Side-chain replacements in a minibinder for a DUF2125 protein

The target was a DUF2125 domain-containing protein from Alcaligenaceae.

Target sequence: MNDPAMNERRWRRRSLWLLPPLLLLTLYWSGHDSVARWLDGRELQPREVAAGTQALLGGAQWQLQQFAVLEPPAGRGWQPGSRAALAAFSVQVQSTDLPTRWRGCRIALHDAQGRTWLPAIAPALRLPRGTARGCVAAAHSGAASGAKVEIMEAFMVPADAAAPWSITVSIDAERPAYLRFAPPDPPG

Starting binder sequence: SEIEKEVEKAYKKVKDDNDGDEIDIYDYFYILMQVKKYAKKKGMSVSDEELIKAVKKVIKRLQ

In silico complex, binder last:
């Protein structure tokens, strides 16, 4: 009757040594699948755009010209204690029919923690001549192939939002691909 | 003070374009963009925080 107990003890000891690698393999496969589904199911395929360079999206070459975080004016649709993140893009149009091509155009800001902000709805602000407020307005600007369009976006972020920042641009027609810009002049 | 002179130049251009209206946040951003472009052209090593402080200082003085 000791043979079953000795075999069980031997099997138990061998099983214990197999448990750590089996658990690690299971965690690896489970974690890998979860991360892959998360990236594929809800994310666009990012194309990283180096500072000072252009990238193609929606039949146009996009360049992040400037990014800054400023203290917003009091009371003009800005919450107290918030900060204004502003981005300026220079876009060289290489196609026609931007209103159709840029359907669902979205510019978003991301902070170090991965939080995401959409452009602030708020303020009725004067823009420099030839500058569009957002990519939807730019699409309806009447720009033809060969035109250069300046786009500005403003984001309201809490005071604890911090670098490194990234700015993303995506459009419906090019999903899952989209652009991800690093700011052209990081601090220091 | 070269940075501050460039800030003043950009401020005057914005005020001229605005017919004297108050500076809004996009005007601040435009001024900052011009000064940063200038600093890069001259090869100056200036942080964003220092540029923002200079822009705020000059605008406060000129208002």
């Amino acid at each position: 009757m000791n043979d079953p107990a000795m075999n069980e003890r031997r099997w138990r000891r061998r099983s214990l040594w197999l448990l750590p690698p089996l658990l690690l393999l299971t965690l690896y496969w489970s974690g890998h699948d979860s991360v892959a589904r998360w990236l594929d199911g809800r994310e666009l395929q990012p194309r990283e755009v180096a500072a000072g360079t252009q990238a193609l999206l929606g039949g146009a070459q996009w360049q992040l010209q400037q990014f800054a975080v400023l203290e917003p004016p009091a009371g003009r649709g800005w919450q107290p204690g918030s900060r204004a993140a502003l981005a300026a893009f220079s876009v060289q149009v290489q196609s026609t029919d931007l209103p159709t091509r840029w359907r669902g155009c979205r510019i978003a800001l991301h902070d170090a923690q991965g939080r995401t902000w959409l452009p602030a709805i708020a303020p009725a602000l004067r823009l420099p001549r030839g500058t569009a407020r957002g990519c939807v307005a730019a699409a309806h600007s009447g720009a033809a192939s060969g035109a250069k369009v300046e786009i500005m976006e403003a984001f309201m972020v809490p005071a604890d939002a911090a670098a490194p920042w990234s700015i993303t641009v995506s459009i419906d027609a090019e999903r899952p691909a989209y652009l991800r810009f690093a700011p052209p002049d990081p601090p220091g | 003070s070269e940075i501050e002179k460039e800030v003043e130049k950009a401020y005057k251009k914005v005020k001229d374009d605005n017919d004297g209206d108050e500076i809004d946040i996009y005007d601040y951003f435009y001024i900052l963009m011009q000064v940063k472009k200038y600093a890069k052209k001259k090869g100056m090593s200036v942080s964003d925080e220092e540029l923002i402080k200079a822009v705020k200082k000059v605008i406060k003085r000129l208002q």

All structures and outcomes here were predicted by a model rather than measured, so real binding may differ.

The first candidate made two replacements, D to Q at position 24 and Y to Q at position 28, and predicted affinity increased greatly. In the loop before the binder's second helix, D24 had rested against target L125 and hydrogen bonded to the backbone of target R126, whereas Q24 lay against R126. On that helix, Y28 had leaned on target L70, which Q28 only grazed. Binder E22 also gained a salt bridge to target R76. Neither replacement could be credited alone, and both went forward in the running best.

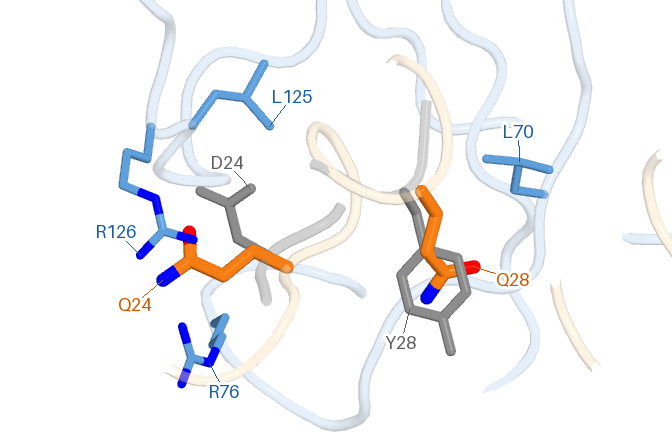
D to Q at position 24 and Y to Q at position 28, with old side chains gray, new ones orange, and target L70, R76, L125 and R126 blue. Only one of the repeated predictions is pictured each time, with dashes for its possible hydrogen bonds; the description keeps to bonds found in a majority of the models.

With L to I at position 51, in the third helix, predicted affinity decreased. Leucine had sat against target P187, but isoleucine found no lasting contact, and neighboring binder I52 lost touch with target L70. Branching closer to the backbone probably made a poorer fit, so leucine stayed.

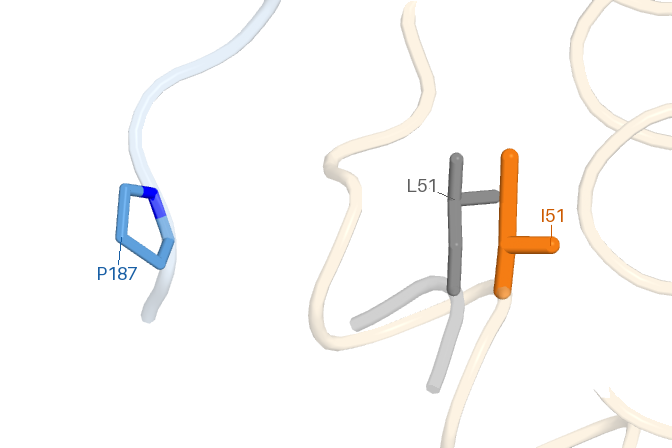
L to I at position 51, with target P187.

Pairing N to H at position 18 with I to R at position 25 decreased predicted affinity sharply. N18, in the first helix, had touched target R126, while I25, in the second, had nestled among target L70, P72, P73 and A84. The altered binder could not be placed reliably on the target. Forcing a charge into that nonpolar patch was a plausible cause, though the histidine may have contributed.

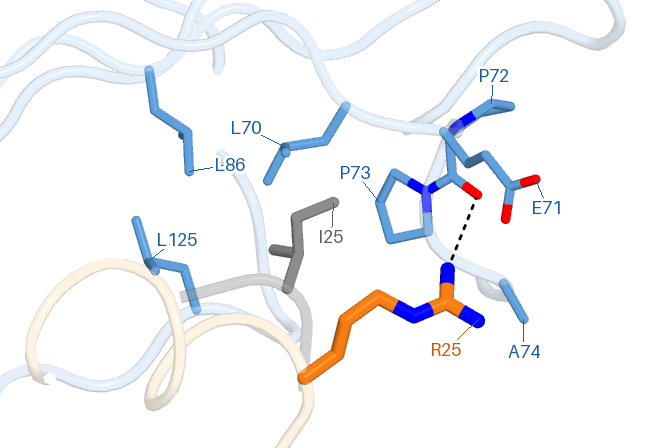
I to R at position 25, with target residues including L70, P72, P73 and L86.

The next candidate combined K to D at position 40 with K to S at position 56, and predicted affinity decreased. K40, in the second helix, had only brushed target P187, while K56, in the third, had formed a salt bridge with target E71. Neither new residue kept a stable contact, although binder Q28 settled onto target L70. The lost charge pair may have mattered, but its effect could not be separated from the charge reversal at position 40.

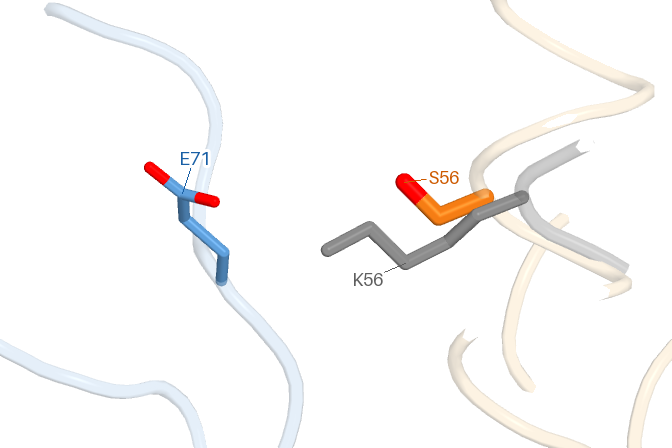
K to S at position 56, with target E71.

L to V at position 51 brought a decrease in predicted affinity. Like isoleucine, valine gave up the contact with target P187, and a new one between binder K36 and target Q66 did not make up for it. Together the two results suggested that this position needed leucine's shape and reach as well as its hydrophobicity.

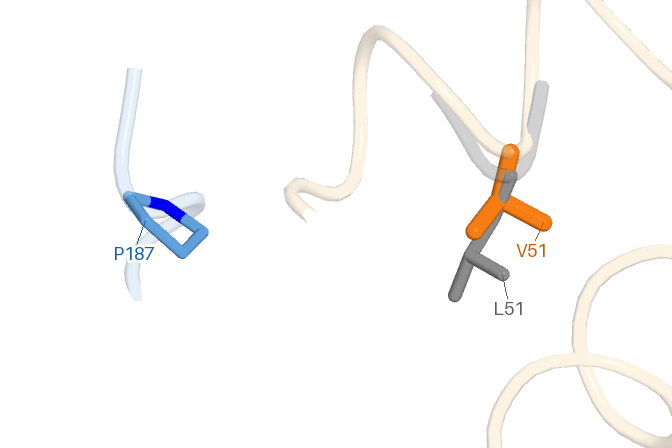
L to V at position 51, with target P187.

When N to D at position 18 was combined with Q to W at position 28, predicted affinity decreased steeply. The original residues had met target R126 and, faintly, target L70. An acid near arginine and an aromatic ring near leucine might seem well matched, but no dependable arrangement of the complex emerged, leaving no new contacts to explain the result.

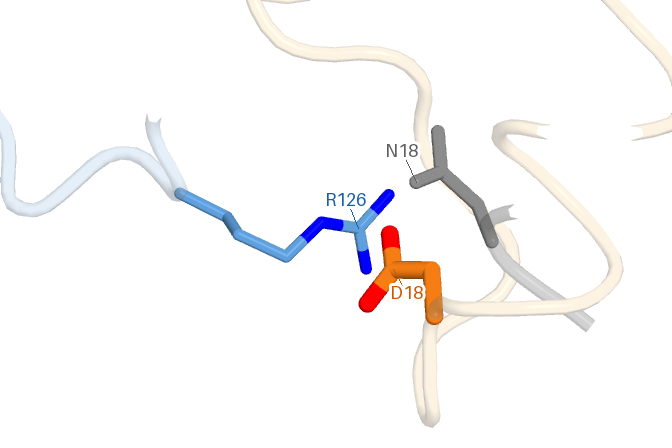
N to D at position 18, with target R126.

Replacing Q with L at position 24 decreased predicted affinity. Leucine kept the contact with target R126 and added target R76, and binder K36 reached target Q66. However, binder D21 lost its salt bridge to R126. A purely nonpolar side chain may have been a poor partner for the charged arginines beside this loop.

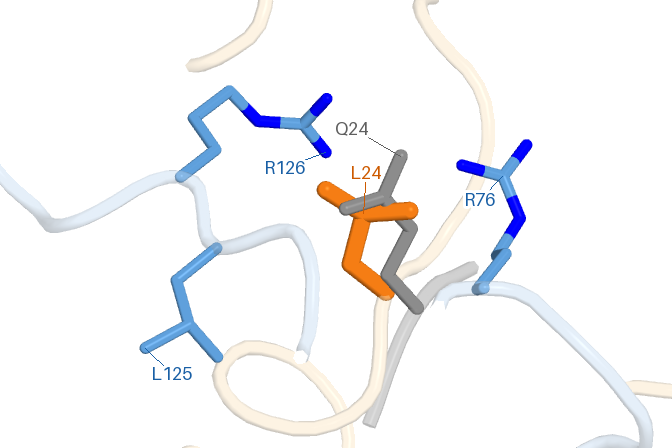
Q to L at position 24, with target R76, L125 and R126.

For Q to F at position 24, the result was again a decrease in predicted affinity. The ring lay against target R76 and R126, and binder Y26 picked up a contact with R126. As with leucine, touching more of the target did not help, which pointed to a preference for a polar group here. The running best kept Q24.

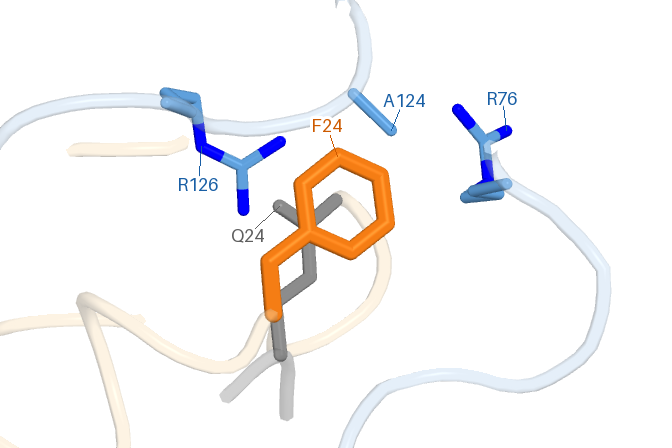
Q to F at position 24, with target R76, A124 and R126.

Going from I to V at position 25 decreased predicted affinity. At the start of the second helix, isoleucine had fitted against target L70, P72, P73 and A84. Valine held on to L70 and P72 and met target W78, but no longer reached P73 or A84. Elsewhere, binder Q24 gained a contact with target R76 and binder F29 with target L70, while binder D21 lost its salt bridge to target R126. Being one carbon smaller, valine probably filled the nonpolar patch less well, and isoleucine remained in the running best.

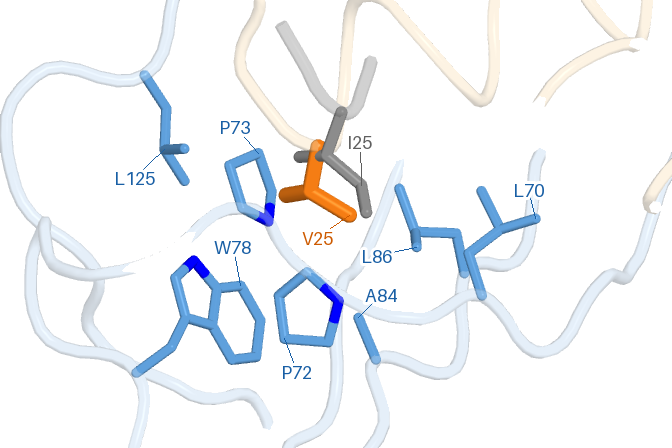
I to V at position 25, with target residues including L70, P72, P73, W78 and A84.

Another candidate carried F to Y at position 29, A to W at position 39, S to A at position 45 and K to Q at position 56. Predicted affinity was essentially unchanged. From the second helix, F29 had spread across target strand residues Q66, F67, A68, L86, A87, A88 and M152, of which tyrosine retained Q66, A68, L86 and M152. Farther along that helix, W39 lost alanine's contact with target P187, and in the following loop A45 lost serine's glancing contact with target G188. Binder Q56 still touched target E71 without the salt bridge, and binder N18 parted from target R126. Either these losses mattered little or other effects offset them, and the candidate was not carried forward.

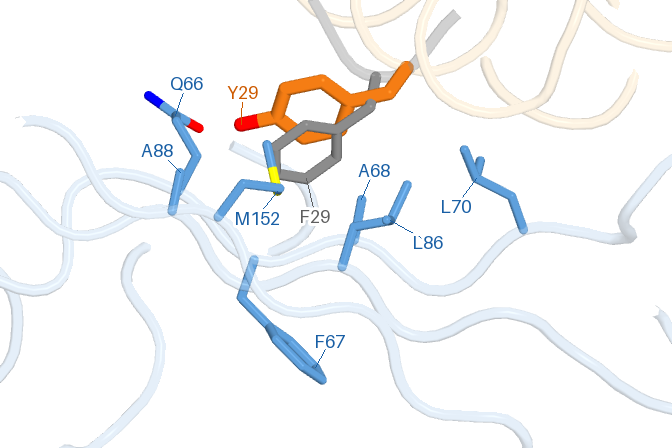
F to Y at position 29, with target residues including Q66, A68, L86 and M152.

With Q to N at position 24, predicted affinity increased. Glutamine had simply rested against target R126, whereas asparagine, one methylene shorter, hydrogen bonded to its backbone as the starting aspartate had. Binder Q28 also closed in on target L70 and binder Y30 on target M152, although the salt bridge from binder E22 to target R76 disappeared. The shorter amide probably suited the distance to the target's main chain. This candidate became the running best.

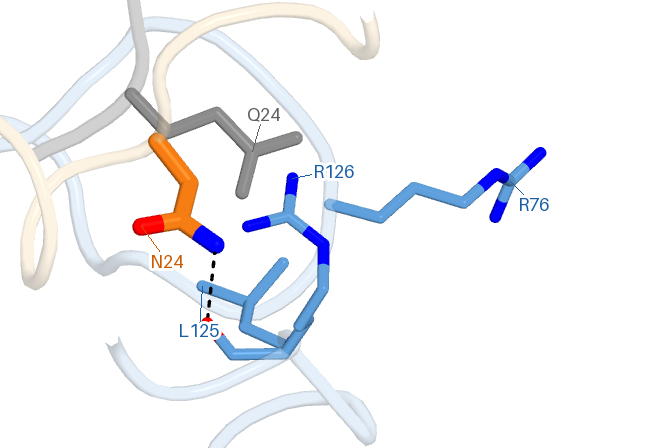
Q to N at position 24, with target R76, L125 and R126.

Exchanging K for R at position 56 left predicted affinity about the same. In the running best, lysine now made only marginal contact with target E71, and arginine did no more. Trading one positive side chain for another at the fringe of the interface apparently mattered little, and lysine was retained.

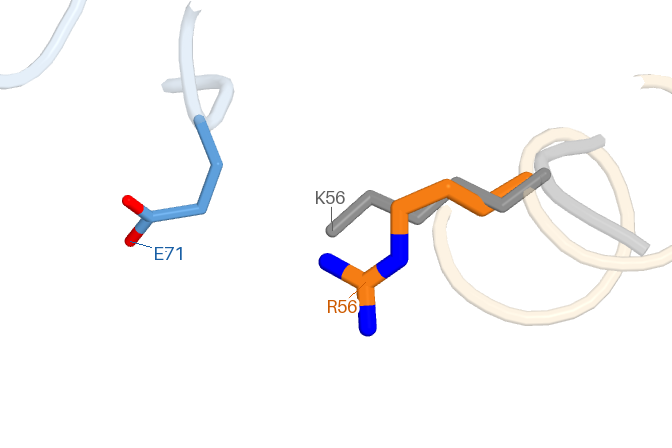
K to R at position 56, with target E71.

Next came D to M at position 21, E to K at position 22, D to E at position 27 and Y to W at position 30, which together increased predicted affinity. In the binder's loop, M21 lay along target R126 in place of aspartate's salt bridge, and K22 preserved a backbone hydrogen bond to the same arginine. On the second helix, the longer E27 kept the salt bridge to R126 while also pressing against it, and W30 covered target P128 and M152 as tyrosine had. Binder K36 gained a hydrogen bond and close contact with target Q66. A snugger fit around R126 or the larger ring could have helped, but no replacement was tested alone. All four entered the running best.

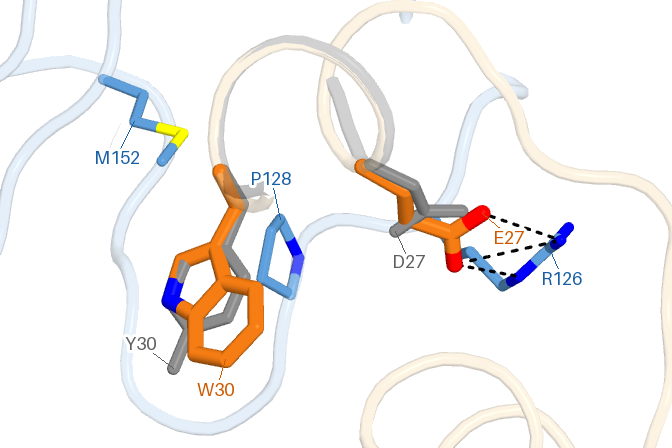
Y to W at position 30 and D to E at position 27, with target R126, P128 and M152.

A candidate with K to R at position 22, N to M at position 24, E to L at position 27 and A to K at position 39 showed a large decrease in predicted affinity. Before the replacements, K22 and N24 had made backbone hydrogen bonds with target R126, E27 had paired with its charge, and A39 had touched target P187. Afterward, the binder's placement was too uncertain to read contacts from. Removing the polar side chains at positions 24 and 27 was a likely cause, though the other replacements could not be ruled out.

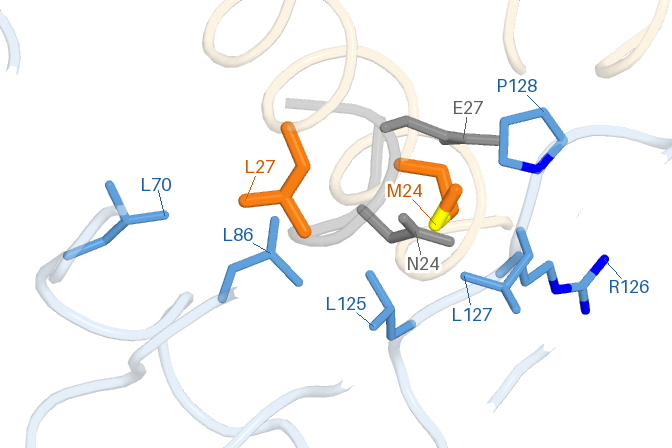
N to M at position 24 and E to L at position 27, with target residues including L125, R126, L127 and P128.

After N to Q at position 18, N to D at position 24, E to K at position 27 and F to L at position 29, predicted affinity decreased greatly. N18, N24 and E27 had all engaged target R126, and F29 had covered the target's strands. No trustworthy binding geometry remained. K27 may have repelled the arginine, and leucine may have been too small to stand in for the ring, but their separate effects were unknown.

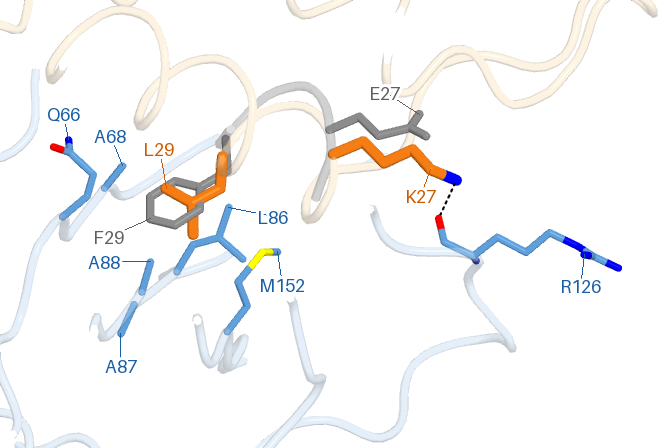
F to L at position 29 and E to K at position 27, with target residues including Q66, L86, R126 and M152.

The best design overall was therefore the running best carrying M21, K22, N24, E27, Q28 and W30. Its predicted affinity had increased greatly over the start, and its interface was modelled with confidence.

Final binder sequence: SEIEKEVEKAYKKVKDDNDGMKINIYEQFWILMQVKKYAKKKGMSVSDEELIKAVKKVIKRLQ

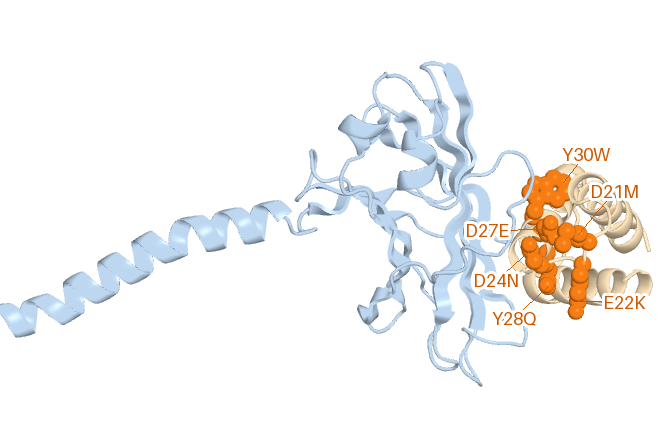
The whole final complex, with the target pale blue, the binder pale orange, and side chains that differ from the start as orange spheres.

Overall, the predictions favored a hydrophobic face on the binder's second helix. In the final design, I25 met target L70, P72, P73 and L86, Y26 met target L86, L125, L127, M152 and A154, F29 spanned the strands, and W30 covered target P128 and M152. Position 25 did best with isoleucine, while tyrosine at position 29 appeared tolerable in combination with other replacements. On the third helix, leucine at position 51 was preferred against target P187.

They also favored surrounding target R126 with a short polar amide at position 24 for its backbone and an acid at position 27 for its charge, supported by binder N18, M21 and K22. The clearest things to avoid were hydrophobic residues at position 24, valine at position 25 and beta-branched residues at position 51. Positive charge at position 25 or 27 and replacements of binder N18 also looked unfavorable, although those were seen only alongside other changes.